# Nanobody interface edits against a Segatella HEPN domain-containing protein

Target, a HEPN domain-containing protein from Segatella: MKNGYVETAANRLYYAAYYAVSALLISYKYEASTHNGVIQMFGKVFLRNNIIDKKYGKTFNQLFSLRLTGDYEDRHILDMETEVLPLVEPAKELIDLVSEMAKKQLKELTL

Starting nanobody (numbered sequentially, like the target): QVQLQESGGGLVQAGGSLRLSCAASGYTFSRLNLGWYRQAPGKEREFVAAILGVGHTNYADSVKGRFTISRDNAKNTVYLQMNSLKPEDTAVYYCAAIRVAYPEIIYWGQGTQVTVSS

The two are predicted to dock like this:
């Protein structure tokens, strides 16, 4: 019912961020084929050296946690107002930054 | 090979200002992500500020609102404007560069001393 829509929204928000981060990694010729692999490679390549603010790693991990909750057949019920909506703007910021970086990197590769 | 040359360090009284400069050569400047780190005596080097090739800036919490990083692509130079300086800002400041295409390799300058007296 209402809870199904919240889980769908959380999954869509996570996957939007996941695909954007994956595109950045691919543009730099890094490969990671699992969700954990993408998260860890993002941290290793971009967060540890402060290329990207560590707050975006926190955002990405929070979105991943929502995806785990939404993907499991358990009884945890996500609350849209307290668990999903607060991540919408941080997720947009992450996606915009990472997408812009990927676009610039792809221009460098086509030189 | 990226080469970095810092300048602008010195002694300044608390509340004062300094502007650090770092000239980069040996690589296309617009394809560098640039930043500043600092190391105080007896402490580990810490991140201060970064400016990406795409223009996005990132600051350590301890300097937000007081320090401004900028870049001048025509002069191949990155700047750190440091305002409202405090004694705890005393450190050797290092320019850092990362090539956008090879983010695992960090190039470092020699460092410039900043000393803030109370």

All structures and outcomes here were computed, and none was measured.

## CDR2 and neighbouring positions

The predicted affinity of the V54->L, I98->T, I106->S variant sank below the baseline, initially the starting nanobody. In CDR2, V54 had rested against target E100, M101 and K104. In CDR3, I98 had contacted target N49 and I51, while I106 only grazed N49. The variant could not be placed reliably on the target, and no single edit could be blamed.

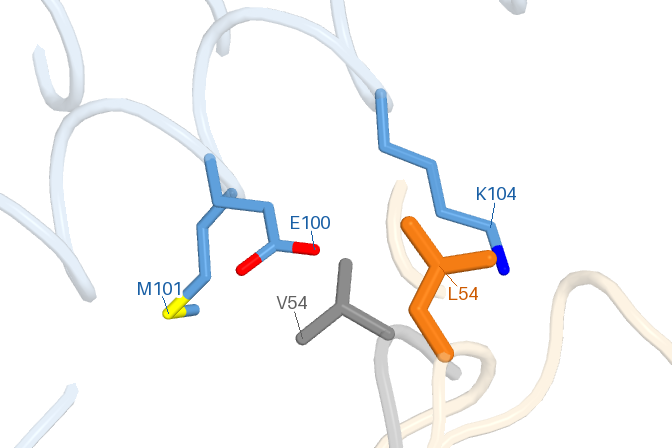
V54->L near target E100, M101 and K104, with the old side chain gray, the new one orange and target residues blue. The close-ups each come from a single predicted structure, whose polar contacts are dashed; the text follows the consensus of the predictions, so the two can differ.

The computed outcome of L52->K was a loss of binding. This CDR2 leucine had lain against target I51 and M101, whereas the lysine variant had no dependable bound arrangement. Burying a charge against these nonpolar side chains was probably costly.

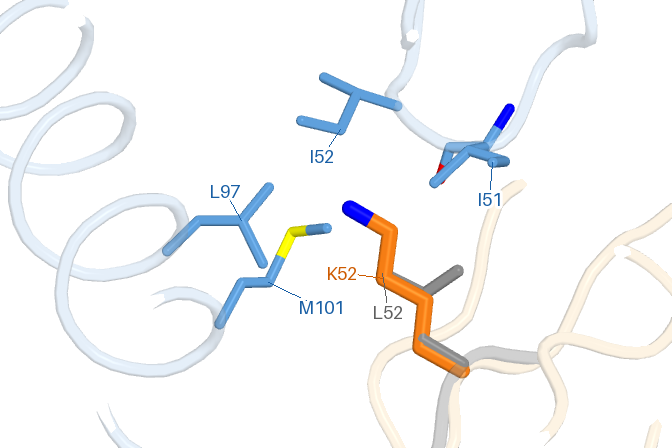
L52->K with target I51, I52, L97 and M101.

L52->I in the binder was expected to lower affinity. The leucine's fit against target I51 and M101 gave way to an uncertain binding mode. Isoleucine is similar in size and hydrophobicity but branches nearer the backbone, which suggested that shape mattered here.

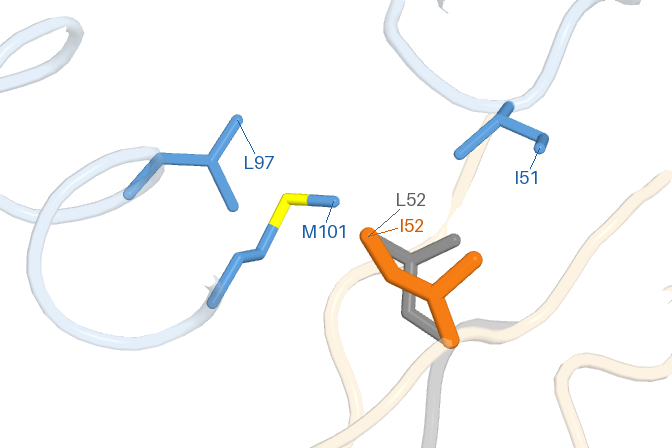
L52->I with target I51, L97 and M101.

For N33->R in CDR1, the predicted direction of binding was downward. The asparagine had only brushed target I51, and the arginine variant yielded no convincing complex. A long, charged side chain probably suited this hydrophobic neighbourhood poorly.

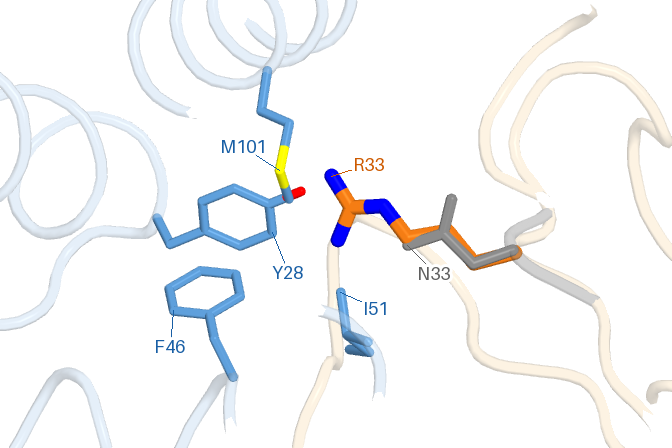
N33->R with target Y28, F46, I51 and M101.

With L52->V, V100->D and E104->A in place, modelled binding fell. L52 had contacted target I51 and M101. In CDR3, V100 had lain against target Y28 and hydrogen-bonded to it through the binder backbone, and E104 had hydrogen-bonded to target Y30. The variant's placement was unreliable. Reduced nonpolar contact, an added charge and removal of the glutamate could each have contributed.

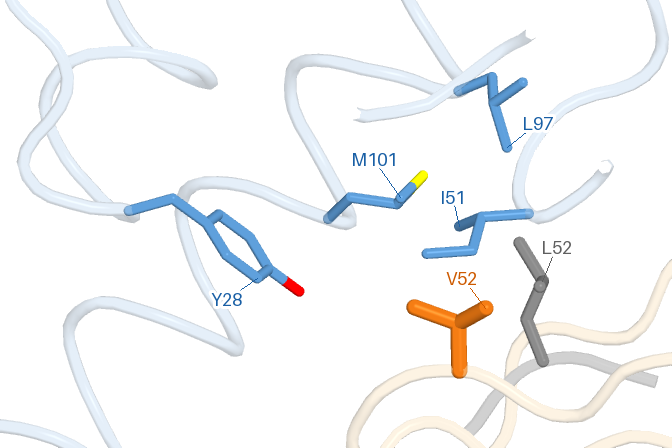
L52->V with target Y28, I51, L97 and M101.

## The CDR3 loop

V100->I made predicted binding stronger and became the baseline. The isoleucine still lay against target Y28 and also reached F46 and I51, although the backbone hydrogen bond to Y28 was gone. Its extra carbon probably filled this hydrophobic patch better. The binder shifted, bringing its Y102 against target K44 and R48, with a backbone hydrogen bond to target Y30. Binder Y37 and I98 lost their contacts with target N49, and binder P103 left target V45.

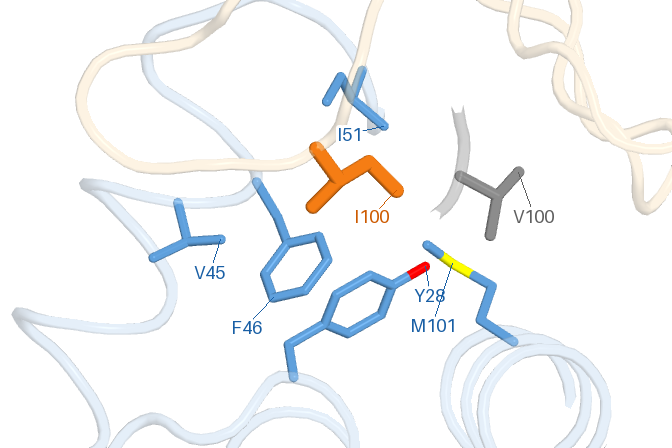
V100->I with target Y28, V45, F46, I51 and M101.

The predicted affinity of the I98->Y, Y102->V variant dropped below the baseline. Y98 retained contact with target I51 and added N49, but V102 kept none of the former tyrosine's contacts with target Y30, K44 and R48. As the binder moved, its I100 left target F46 and I51, and its L52 left target M101. These losses apparently outweighed the gains.

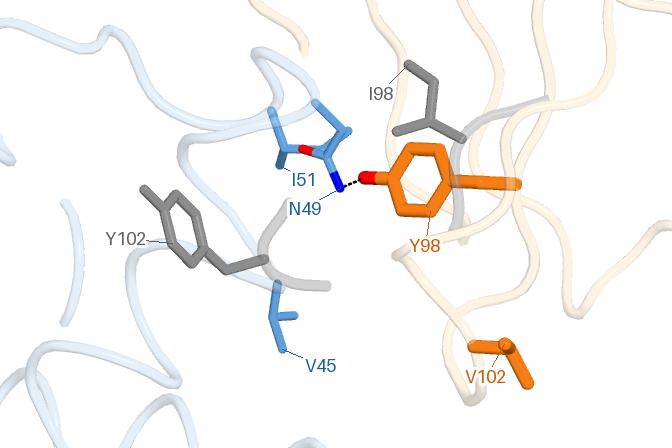
I98->Y and Y102->V with target V45, N49 and I51.

## CDR2 and the target helix

The computed outcome of V54->I, H56->F and Y102->K was no real change in binding, and the baseline was kept. In a shifted complex, I54 held target M101 and K104 but lost E100. H56 had contacted target Y56 and L97, whereas F56 spread along helical residues L97, E100, M101 and K104. K102 touched target Y30 but gave up the hydrogen bond to it and the contacts with K44 and R48. Wider helix coverage may have offset the losses.

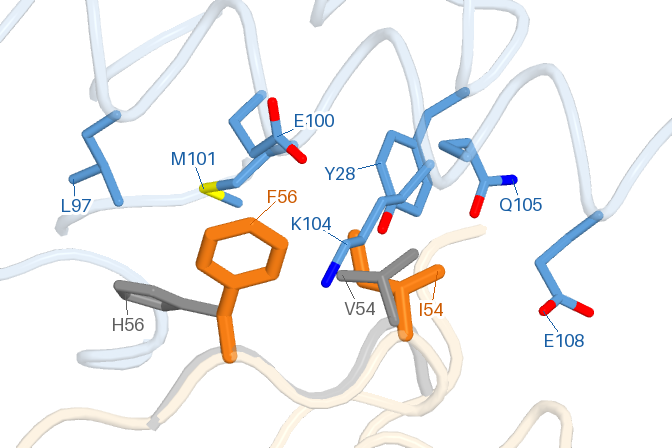
H56->F and V54->I with target Y28, L97, E100, M101, K104, Q105 and E108.

V54->I with N58->D in the binder was expected to lower affinity sharply. V54 had lain along the target helix, while N58 had hydrogen-bonded to the target N50 backbone and touched target D53. No trustworthy complex emerged. Since I54 had been tolerated in the previous variant, D58 was the likelier cause: aspartate cannot normally donate a hydrogen bond and could repel target D53.

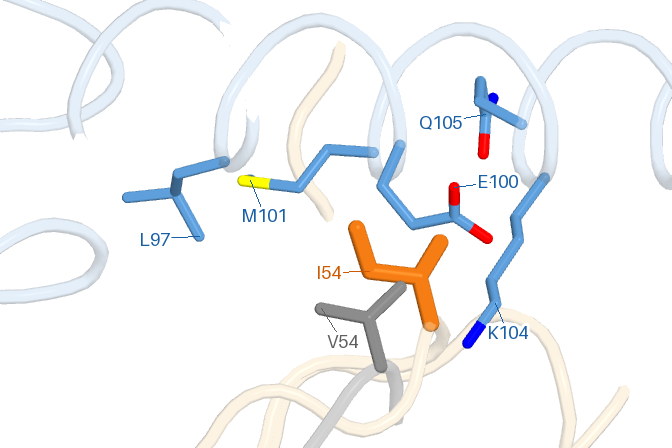
V54->I with target L97, E100, M101, K104 and Q105.

For L52->P, predicted binding moved in neither direction, and the edit was not retained. Proline lost target M101 and only skimmed I51. The binder resettled, its N33 meeting target I51 and its framework Y37 hydrogen-bonding to target N49 and N50, while its Y102 left target Y30 and K44. This rearrangement may have compensated, though the contacts did not explain why proline was tolerated when isoleucine was not.

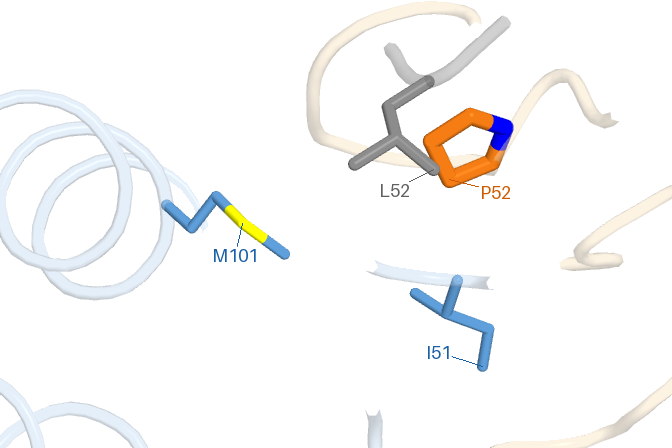
L52->P with target I51 and M101.

## Around target I51

With N33->S and I98->V in place, modelled binding rose, and this variant became the baseline. S33 settled against target I51, where N33 had made no lasting contact, and V98 traded target I51 for N49. Binder Y37 gained hydrogen bonds to the target N49 backbone and N50, and binder H56 gained one to the target I51 backbone. Some helix contacts, with target E100, M101 and E108, were lost in the shift. The smaller side chains may together have let the binder sit closer to this target loop.

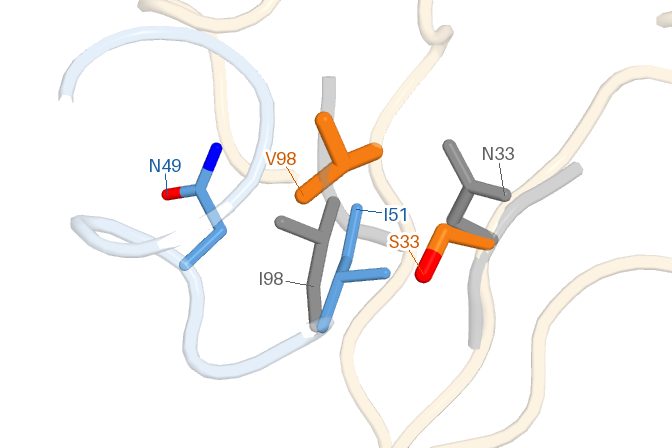
I98->V and N33->S with target N49 and I51.

L52->R with Y59->F made predicted binding much weaker. L52 had lain against target I51, while Y59, also in CDR2, had only grazed target D53. The variant found no reliable position. As with lysine, a charge at position 52 was the probable cause, although Y59->F was not tested separately.

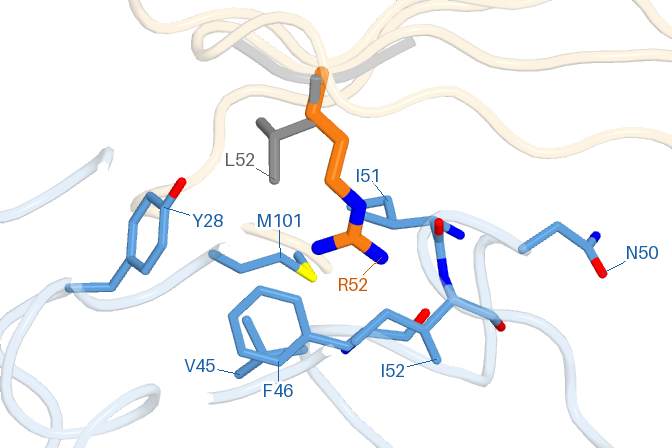
L52->R with target Y28, V45, F46, N50, I51, I52 and M101.

The predicted affinity of the S33->M, I105->T, I106->T variant rose above the baseline, which it replaced. M33 kept target I51 and extended to V45, as a flexible nonpolar side chain can. In CDR3, position 105 still had no persistent contact, and position 106 still only brushed target N49. Binder A50 gained target I51, while binder Y37 lost its bond to the target N49 backbone and binder H56 left target L97. The contacts pointed to methionine, but its effect was not isolated from the threonines.

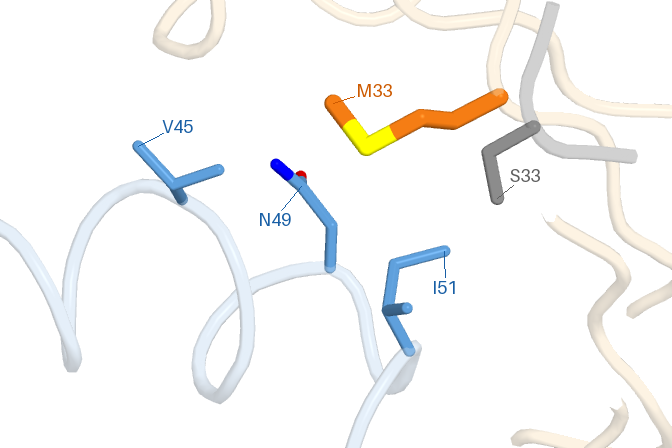
S33->M with target V45, N49 and I51.

## CDR3 beside target K44 and V45, with CDR2

The computed outcome of A50->M, L52->F and E104->M was a large loss of binding. In CDR2, M50 kept the alanine's contact with target I51, but F52 met only target M101, whereas L52 had by now nestled against Y28, F46 and I51. M104 touched target V45 and N49 in place of the glutamate's salt bridge with target K44. The binder shifted, and its M33 left target V45. Crowding near target I51 and the missing charge pair were both plausible causes.

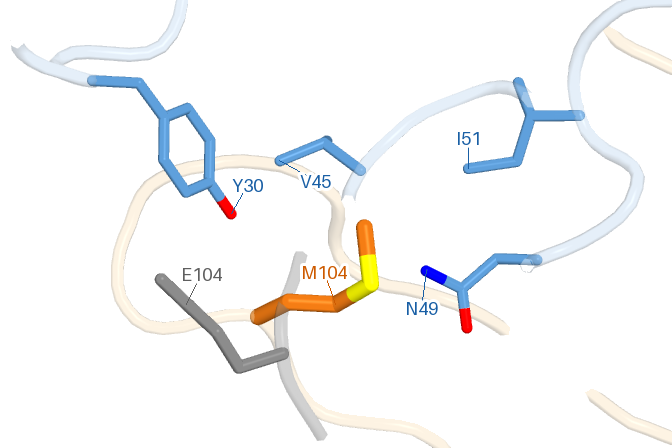
E104->M with target Y30, V45, N49 and I51.

V98->H with P103->R in the binder was expected to lower affinity greatly. H98 preserved the contact with target N49. P103 had sat against target K44 and V45, with a backbone hydrogen bond to N49, but R103 made no stable contact. Binder M33 also lost target V45, and binder A50 lost target I51. The rigid proline had probably held CDR3 in a suitable shape.

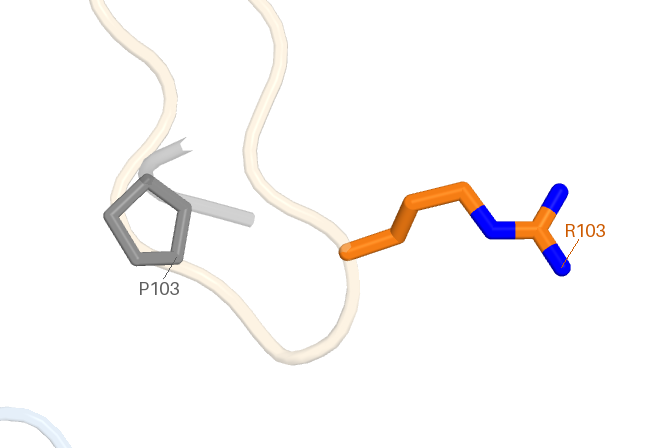
P103->R, with no target residue near enough to be drawn.

For H56->S with E104->L, the predicted direction of binding was steeply downward. H56 had hydrogen-bonded to the target I51 backbone and lain against I51 and M101, whereas the short serine scarcely reached M101. L104, like methionine before it, exchanged the salt bridge with target K44 for contact with V45 and N49. The shifted binder gained a salt bridge between its K64 and target D53, which apparently did not compensate.

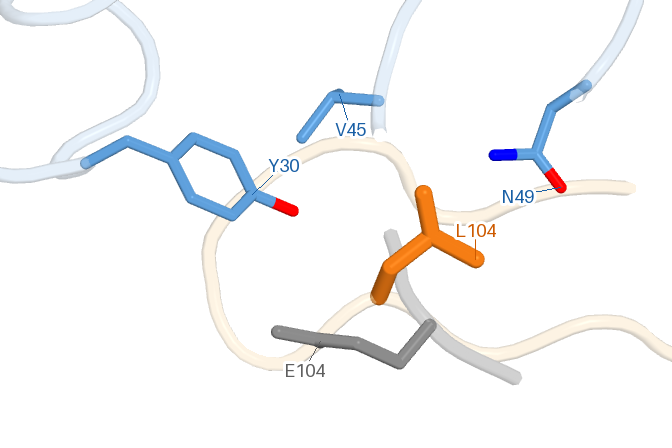
E104->L with target Y30, V45 and N49.

With G55->D, N58->S and P103->L in place, modelled binding fell heavily. G55 in CDR2 had only skimmed target K104, but N58 had hydrogen-bonded to the target N50 backbone and touched I51, and P103 had engaged target K44, V45 and N49. The variant's position was uncertain. Replacing glycine or proline can reshape a loop, and serine may have been too short to stand in for N58.

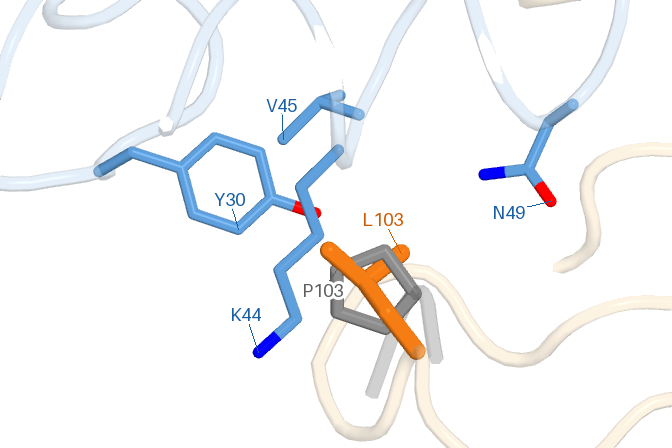
P103->L with target Y30, K44, V45 and N49.

G55->S, I100->S and P103->E made predicted binding far weaker. S55, like glycine, only grazed target K104. I100 had lain against target Y28 and Y30, with a backbone hydrogen bond to Y30, but S100 hardly touched Y30. E103 gave up the proline's contacts and merely brushed target R48. Binder A101 picked up target Y30 and K44, yet binder M33 lost target V45 and I51. The polar replacements probably stripped away too much hydrophobic contact.

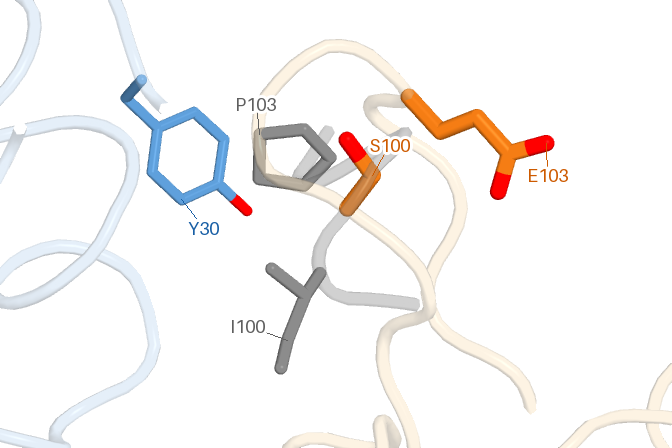
P103->E and I100->S with target Y30.

The predicted affinity of the L52->F, E104->W variant sank far below the baseline. L52 had fitted against target Y28, F46 and I51, and E104 had paired with target K44. No credible complex was obtained. The rings may have been too bulky, and tryptophan could not form the salt bridge.

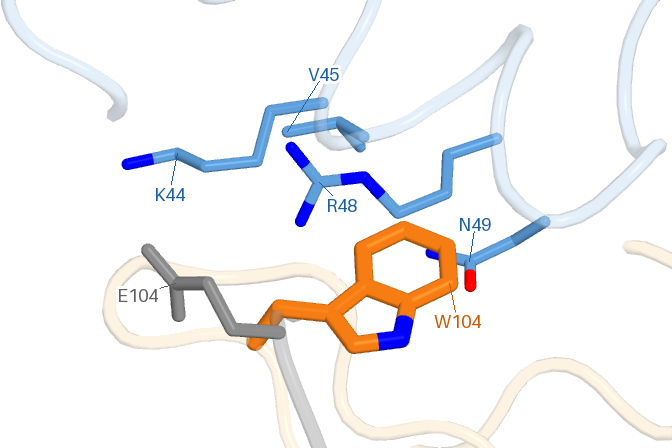
E104->W with target K44, V45, R48 and N49.

## What the target wants from a binder

The best design carried N33->M (by way of serine), I98->V, V100->I, I105->T and I106->T. It was predicted to bind far better than the starting nanobody, with a confidently modelled interface.

Final nanobody: QVQLQESGGGLVQAGGSLRLSCAASGYTFSRLMLGWYRQAPGKEREFVAAILGVGHTNYADSVKGRFTISRDNAKNTVYLQMNSLKPEDTAVYYCAAVRIAYPETTYWGQGTQVTVSS

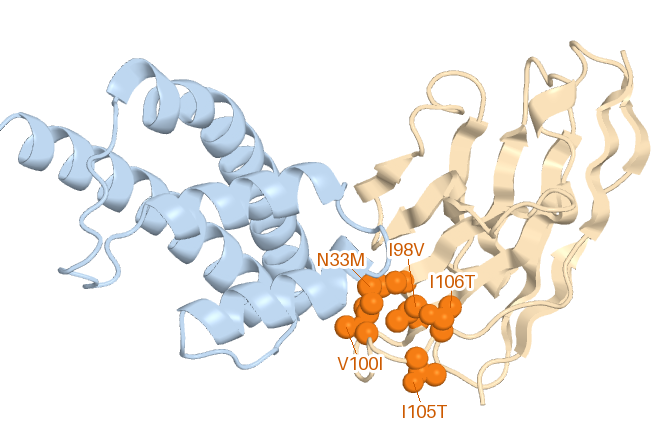
The whole final complex, with the target pale blue, the binder pale orange and side chains that differ from the start as orange spheres.

The predictions favored moderately sized nonpolar side chains over target Y28, Y30, V45, F46 and I51. Binder M33, A50, L52 and I100 supplied this cover, and V100->I was the only gain traced to a single edit. Around target N49, N50 and I51, they favored a compact V98, framework F47 against N50, and hydrogen bonds from binder Y37, H56 and N58. Beside target K44 and V45, they favored a rigid P103 and an acidic E104, although these positions were only changed alongside others.

The predictions argued against arginine at binder position 33, and against positively charged, aromatic or beta-branched residues at 52, where proline alone matched leucine. Variants with a polar residue at 100, an aspartate at 58 near target D53, or any tested replacement of P103 or E104 also fared worse.